The target is the trigger factor ribosome-binding bacterial domain-containing protein.

Target sequence: MIDISFEINGRRVDPHRMQDALEGAVLQSVKEKITSKIRNIRDQKTGLPPKIRVKGTSIRNLSFDIEGSEEVIKLVKEKLK

Starting antibody Fv, numbered sequentially along each chain: VH: QVQLKESGPGLVAPSQSLSITCTVSGFSLFLNVVNWVRQPPGKGLEWLGMIWFDGKASYNSALKSRLSISKDNSKSQVFLKMNSLHTDDTARYYCARRDSSGNVYWGQGTTLTVSS VL: DIQMTQSPASLSASVGETVTITCRASGNINNRLAWYQQKQGKSPQLLVYYADRLVDGVPSRFSGSGSGTQYSLKINSLQPEDFGSYYCQHDSLFSDTFGGGTKLEIK

Predicted starting complex, target first:
């Protein structure tokens, strides 16, 4: 399972527990789209999936940080371009 | 470095359609929302619409019936189309993007004149 | 759509004065409010986001405040480079709205 976390304005958020349900739905859609693009990427040595931190000052201006080996990071960046 | 650049027709007759292209570099359209904003000469800023990462667009409700925003992620381009132009649509048209740190990047804008 | 009423529409002030520009929203916008500066012939530049957060590099003489439906931009000790137009913006999930703008002119 791919680990995708969300951070808005420096605070970790859970899409299922946000006060604004529409914001939660947008973040869940982002999670699903990222997952569909990278679901099969694994570190060749450990077999572990990448970890993705999606961050921004609002849900409208997101970027991602990728945690994994250099090779995994390159693969993820290519898929999420 | 992040850049946005608008290109459009410059001069268009009333009742015709406008097409403007925003070409971006330094960021991916995959996770980024891009906005369209216009400014008539000597007047304030007016938000036109935005396009989301999944290709769905939101529009200024007063202009919604005449606007269409789309994109092509592989070409790094966002498109604005406006139908049934009026002389009141004369303005400078911008595309803009806010990054995850709160910085906002505007294109230089392109001027549209709607005149006979 | 939320409507933004910005006041005043124009303001004359001298270098060294302190000015305040206000923005009223037609409904609660939960601090989703930005302030922009636009100098003549230039693209707008963000000064403040999320009501009171200054963009890196913006002088500390600028400050944003407010909550709910009432928001303000304060400029302490005006400098010559501060003259121009200012806009508030509500940035909601599915729409944006700019205020009508404030032209800040040298007295």
């Amino acid at each position: 399972m791919i680990d995708i976390s969300f951070e808005i304005n420096g605070r970790r958020v859970d899409p299922h527990r946000m006060q604004d349900a529409l914001e939660g739905a947008v973040l869940q859609s982002v999670k699903e789209k990222i997952t569909s693009k990278i679901r099969n990427i694994r570190d060749q040595k450990t077999g572990l999936p990448p970890k993705i931190r999606v961050k921004g000052t609002s849900i409208r201006n997101l970027s991602f940080d990728i945690e994994g080996s250099e090779e995994v990071i390159k693969l993820v960046k290519e898929k999420l371009k | 470095q992040v850049q946005l650049k608008e290109s459009g027709p410059g001069l268009v007759a009333p009742s015709q359609s406008l097409s403007i292209t925003c070409t971006v570099s330094g960021f991916s359209l995959f996770l980024n929302v891009v906005n369209w904003v216009r400014q008539p000469p000597g007047k304030g800023l007016e938000w036109l619409g935005m396009i989301w990462f999944d290709g769905k667009a939101s529009y200024n409700s007063a202009l919604k019936s005449r606007l269409s925003i789309s994109k092509d992620n592989s070409k790094s381009q966002v498109f604005l189309k406006m139908n049934s132009l009026h002389t009141d649509d004369t303005a400078r048209y911008y595309c803009a993007r806010r990054d995850s740190s709160g910085n906002v990047y505007w294109g230089q804008g392109t001027t549209l004149t709607v005149s006979s | 759509d939320i409507q933004m009423t910005q006041s005043p529409a124009s303001l004359s002030a001298s270098v060294g004065e302190t000015v305040t520009i206000t923005c009223r929203a037609s409904g609660n916008i939960n601090n989703r409010l930005a302030w922009y500066q636009q100098k003549q012939g230039k693209s707008p530049q963000l000064l403040v986001y999320y009501a009171d957060r200054l963009v890196d590099g913006v002088p500390s003489r600028f400050s944003g405040s407010g909550s709910g439906t009432q928001y303000s931009l304060k400029i302490n000790s005006l400098q010559p480079e501060d003259f121009g137009s200012y806009y508030c913006q509500h940035d909601s999930l599915f729409s944006d709205t700019f205020g009508g703008g404030t032209k800040l002119e040298i007295k």

All structures and binding outcomes here are predictions, with no affinity measurements behind them.

## Step 1: CDR-H1 and CDR-H2

Heavy F30Y and W52Y gave much lower predicted affinity than the starting design. Heavy F30 had lain against target K33, I34, K37 and L80, all helical, and heavy W52 against target V26, I59 and R60. The variant could not be placed reliably, so any penalty for bringing hydroxyls onto these largely nonpolar contacts is conjecture.

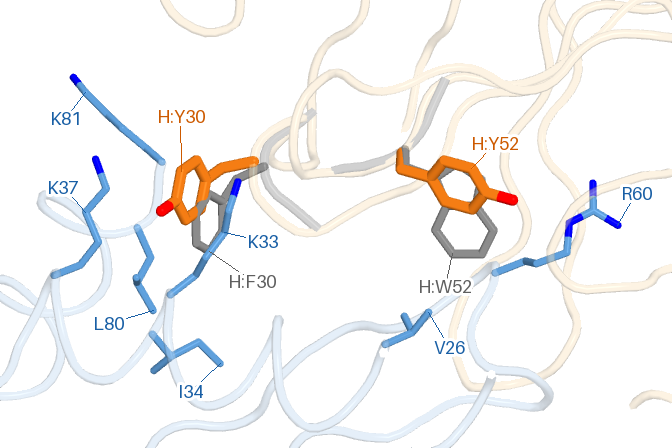
Heavy F30Y and W52Y near target V26, K33, I34 and R60, with old side chains gray, new ones orange and target residues blue. The close-ups each come from a single predicted structure, whose polar contacts are dashed; the text goes by what most predictions agree on, which may be fewer bonds.

## Step 2: CDR-H3

With heavy R98V, S100G and S101N, predicted affinity was much higher, and this became the incumbent. Against the target's strands, heavy V98 kept the arginine's contact with N61. Heavy G100 gave up a backbone hydrogen bond to target T57 but bonded to S63 through its main chain, while heavy N101 gained a hydrogen bond to target K55. Light D91 also formed a salt bridge with target R60. Less positive charge near K55 and R60, or a more pliable loop, may have helped.

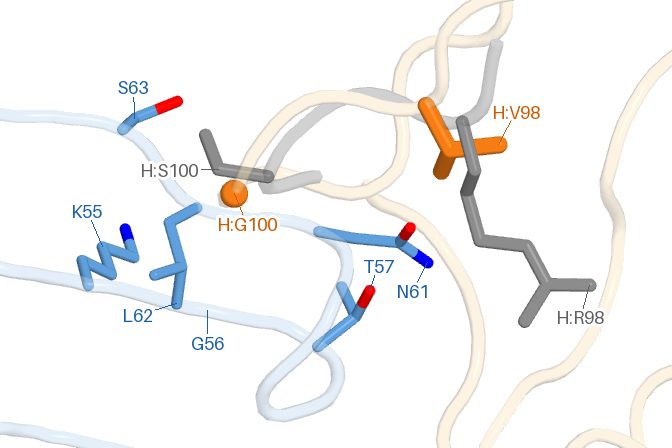
Heavy S100G and R98V beside target K55, T57, N61 and S63.

## Step 3: CDR-H1, CDR-H3 and CDR-L2

Predicted affinity was far lower for heavy L31T and G102D with light R53L. The pose shifted, and heavy T31 paired its backbone with target F64 but lacked the leucine's contact with L80. Heavy D102 settled against target T57, and light L53 only grazed target N9. Heavy V33 and N35 both lost target R60, suggesting that new backbone bonds were poor compensation for the old arrangement.

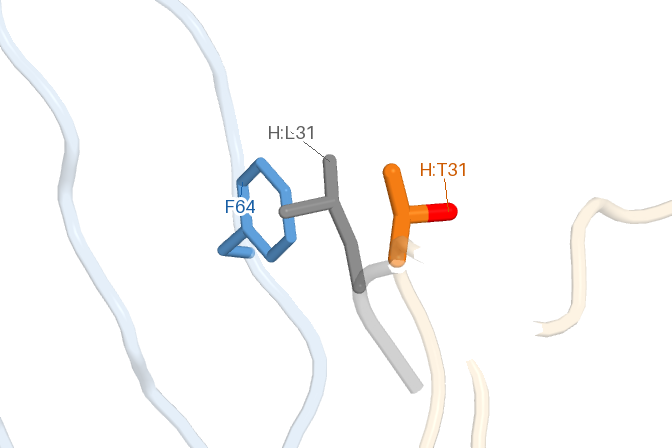
Heavy L31T at target F64, with the old binder laid onto the new pose.

## Step 4: CDR-H3 and the light framework

Heavy G100E with light Y49F lowered predicted affinity. The glutamate lay against target K55 and S63 and made a backbone bond to T57, replacing the glycine's bond to S63, but formed no salt bridge with the lysine. Without its hydroxyl, light F49 lost steady contact with target T57. Either substitution could have been responsible.

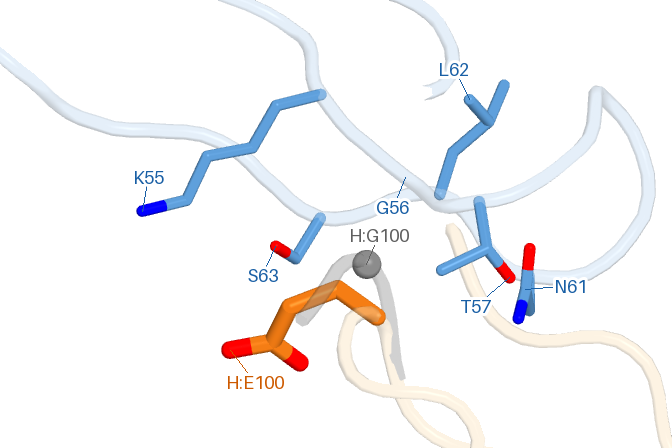
Heavy G100E among target K55, T57 and S63.

## Step 5: CDR-H2, CDR-H3 and CDR-L3

Combining heavy F53W, heavy G102A and light D91S gave higher predicted affinity and a new incumbent. Heavy W53 kept the phenylalanine's contacts with target V26 and V30 and extended to K33 and L62, spanning helix and strand. Heavy A102 remained peripheral, and light S91 gave up the salt bridge to target R60. The indole's broader nonpolar coverage is the likeliest explanation, though it was not tested alone.

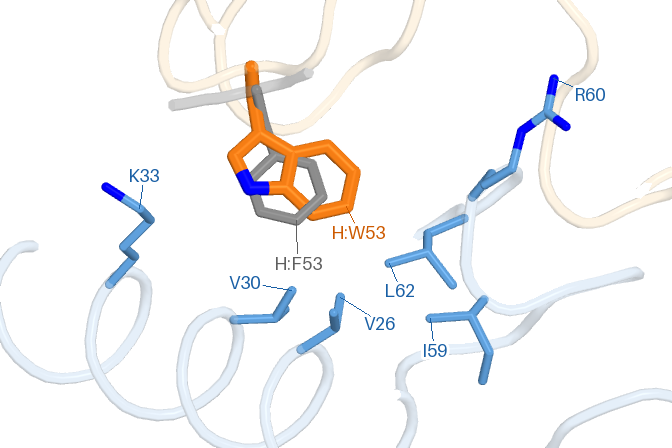
Heavy F53W against target V26, V30, K33 and L62.

## Step 6: CDR-H3, CDR-L1 and CDR-L3

Heavy G100S, light R32T and light F94W left predicted affinity lower. Light T32 could not replace the arginine's salt bridge to target E23, and light W94 lost the phenylalanine's contact with target L22, so two holds on that helix disappeared. Heavy S100 touched target K55 and hydrogen-bonded to S63, but heavy W53 slipped off target V26 and L62.

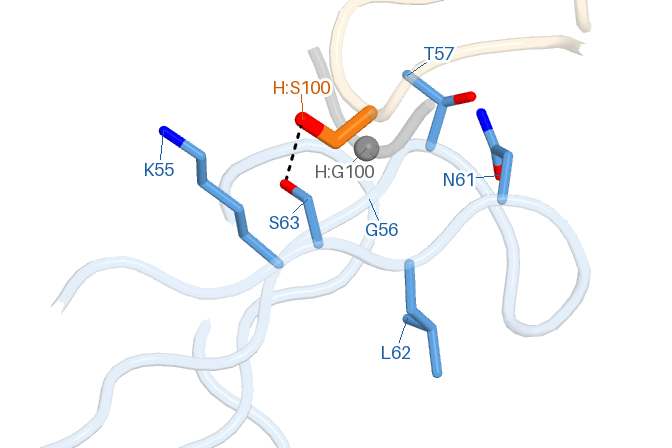
Heavy G100S near target K55 and S63.

## Step 7: CDR-H3 and CDR-L3

The reversions heavy V98R and G100S, together with light S92G, made predicted affinity much lower. Heavy R98 still touched target N61, and light G92 preserved the backbone bond to target R60. However, heavy N101 lost target K55, which heavy S100 now contacted, and heavy W53 again left target V26 and L62. That recurrence suggests a serine at heavy 100 disturbed packing beyond its own loop.

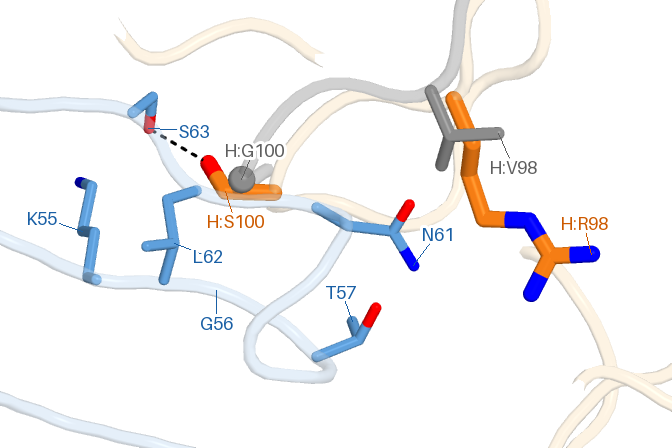
Heavy G100S and V98R alongside target K55, N61 and S63.

## Step 8: CDR-H1, CDR-L1 and CDR-L2

Predicted affinity fell far below the incumbent's with heavy F30S, light R32Y and light Y50S. Heavy S30 touched only target K81, abandoning the ring's contacts with K33, K37 and L80, and heavy L31 lost target V30 and I34. Light Y32 traded the target E23 salt bridge for packing on N9 and S58, while light S50 hydrogen-bonded to target N9 where the tyrosine had packed. These contacts apparently could not replace the grip on the helices.

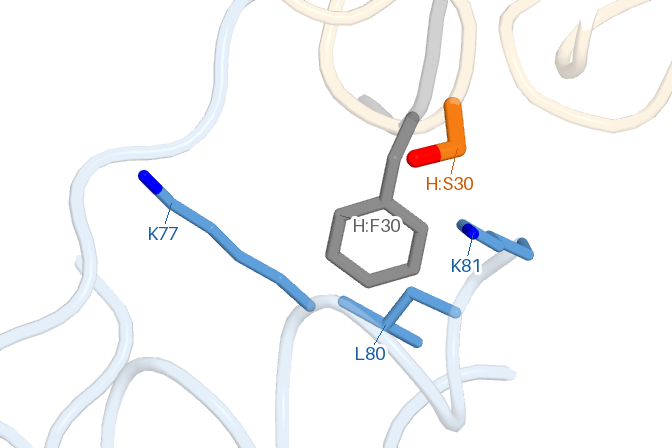
Heavy F30S near target K77, L80 and K81, with the old binder superposed on the new pose.

## Step 9: CDR-H3 and CDR-L3

Heavy R97Y with light S92T and D96E produced much lower predicted affinity. The substituted residues' own contacts explain little: heavy 97 stayed marginal, light T92 kept the backbone bond to target R60, and light E96 kept the salt bridge. Heavy V33 did lose R60, and light L93 lost target E23, so the bulkier side chains may have upset a close fit around the arginine.

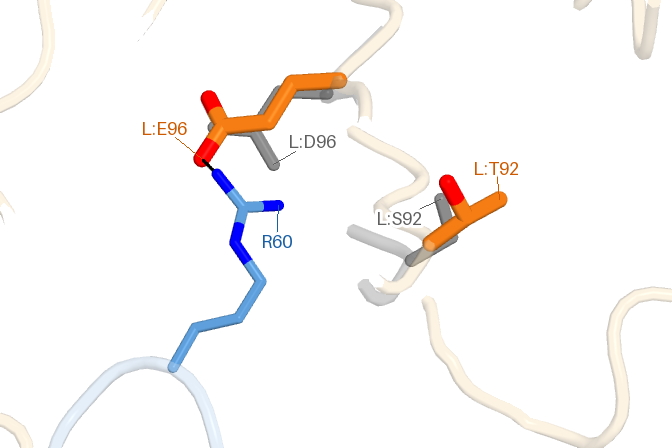
Light D96E and S92T around target R60.

## Step 10: CDR-H1 and CDR-L3

For heavy L31K with light L93A, predicted affinity was much lower. Heavy L31 had nestled among target V30, K33, I34 and F64, and light L93 against target L22, E23 and I59. No dependable pose emerged, but a charge in the first patch and a shortened side chain in the second would both be expected to weaken hydrophobic packing.

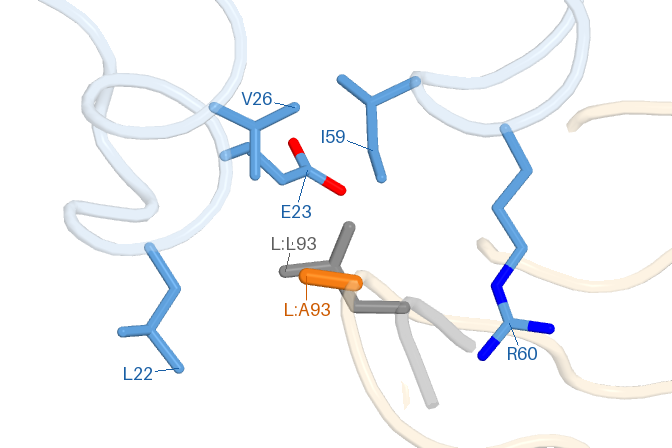
Light L93A by target L22, E23 and I59.

## Step 11: CDR-H1 and CDR-L2

Pairing heavy L31D with light R53Y also gave far lower predicted affinity. Light R53 had hydrogen-bonded to the backbone of target N9, albeit near the like charge of R11. The variant's placement was again uncertain. Since threonine, lysine and aspartate all fared badly at heavy 31, that site probably needs a hydrophobe, although each came with other substitutions.

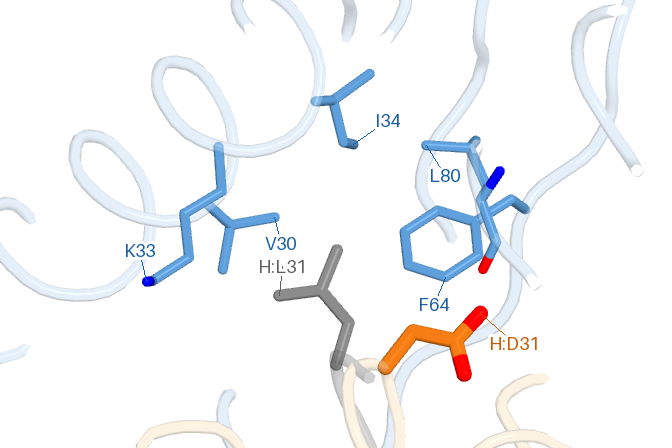
Heavy L31D near target V30, K33, I34 and F64, with the variant laid onto the earlier design's pose.

## Step 12: CDR-H1, the light framework and CDR-L3

Heavy S28Y, light Y49R and light S91G made predicted affinity much lower. Each kept its predecessor's partner: target K81, T57 and, faintly, R60, respectively. The losses lay elsewhere, as heavy L31 left target I34, heavy W53 left target L62 and light L93 left target E23. The contacts do not reveal which substitution loosened this packing.

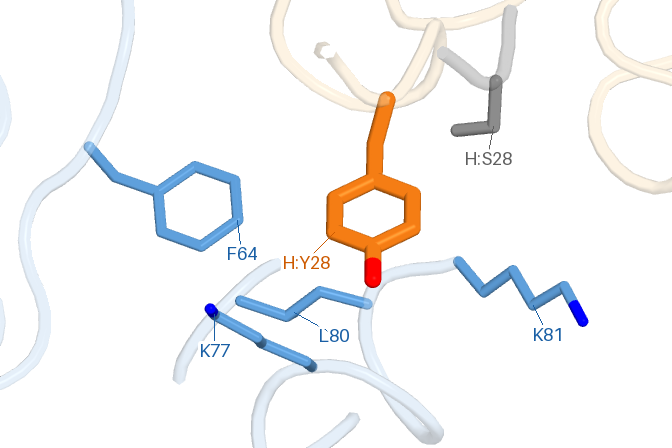
Heavy S28Y beside target L80 and K81.

## Step 13: CDR-H1 and CDR-H2

Predicted affinity was higher with heavy N32I and M50L, and the pair was carried forward. Heavy I32 made no steady target contact, where the asparagine had brushed L62, and heavy L50 packed on target R60 as the methionine had. Heavy W52 gained contact with target V26, while heavy S28 drew back from target K81. The benefit may have been indirect, through better seating of the neighbouring loops.

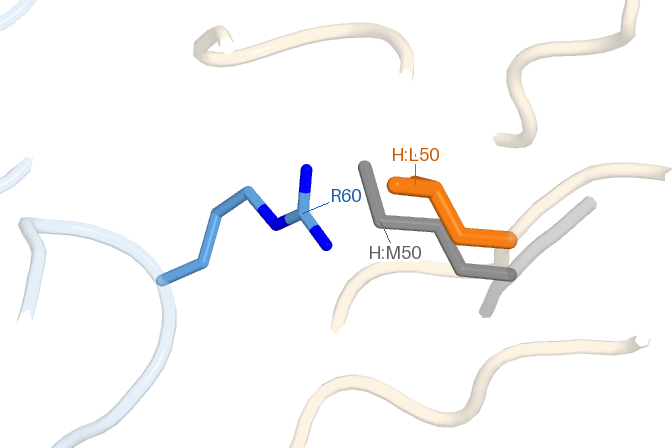
Heavy M50L against target R60.

## Step 14: CDR-H1 and the light framework

With heavy S28D, heavy F30I and light Y49S, predicted affinity was far lower. Heavy D28 gained a salt bridge to target K77, and light S49 still touched target T57. Heavy I30, however, lay on target K77 and K81 instead of K33, K37 and L80. Heavy L31 lost target V30 and heavy N35 lost target R60, as in step 8, suggesting that the phenylalanine helped keep CDR-H1 in register.

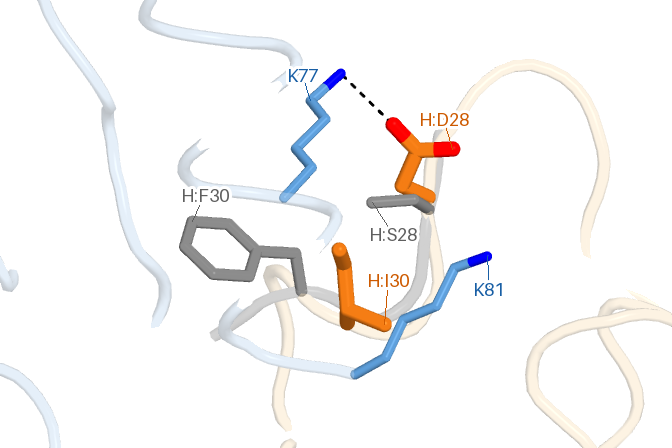
Heavy F30I and S28D near target K77 and K81, with the old binder overlaid on the new pose.

## Step 15: CDR-H3 and CDR-L3

Heavy D99T and light F94V resulted in much lower predicted affinity. The aspartate had only skimmed target T57, N61, L62 and S63, and the threonine skimmed just the first two. Light V94 lost target L22, as tryptophan had, so phenylalanine may fit there particularly well. These modest changes do not fully explain the size of the drop.

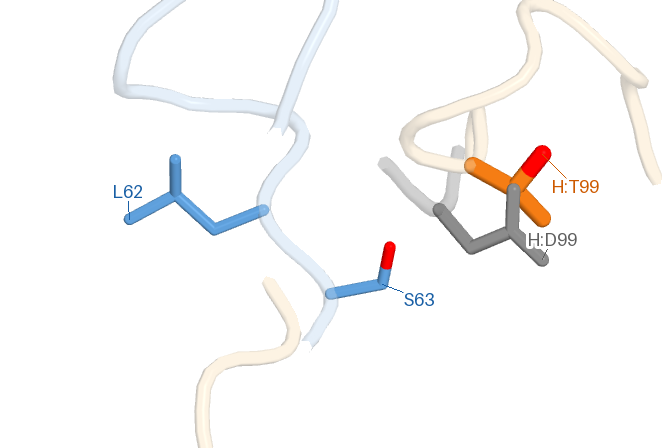
Heavy D99T near target L62 and S63.

## What this target wants

The best design came from step 13, with much higher predicted affinity than the start and a confidently modelled interface. It carried heavy N32I, M50L, F53W, R98V, S100G, S101N and G102A, plus light D91S.

Final sequence: VH: QVQLKESGPGLVAPSQSLSITCTVSGFSLFLIVVNWVRQPPGKGLEWLGLIWWDGKASYNSALKSRLSISKDNSKSQVFLKMNSLHTDDTARYYCARVDGNANVYWGQGTTLTVSS VL: DIQMTQSPASLSASVGETVTITCRASGNINNRLAWYQQKQGKSPQLLVYYADRLVDGVPSRFSGSGSGTQYSLKINSLQPEDFGSYYCQHSSLFSDTFGGGTKLEIK

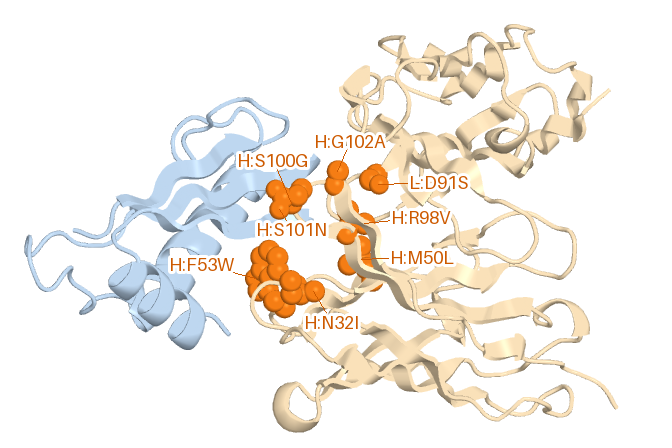
The final complex, with the target pale blue, the binder pale orange and side chains differing from the start as orange spheres.

Substitutions always came in groups, so individual preferences remain inferences. The predictions favored hydrophobic coverage of the target's helices and adjoining strand: heavy F30 on K33, K37 and L80, heavy L31 on V30, I34 and F64, and heavy W53 between V26 and L62. Light L93 and F94 covered target L22, with light R32 supplying a positive charge for target E23.

Target R60 was best enclosed by nonpolar heavy V33, L50 and W52, with a salt bridge from light D96 and hydrogen bonds from heavy N35 and the backbones of light S92 and S95. Along the target's strands, the models preferred a small hydrophobe at heavy 98, glycine at heavy 100 and an asparagine at heavy 101 bonding to target K55.

The predictions argued against polar or charged residues at heavy 31, replacing the phenylalanines at heavy 30 and light 94, surrendering the salt bridge to target E23, and adding bulk around target R60. New polar bonds did not rescue designs that lost their hold on these central sites.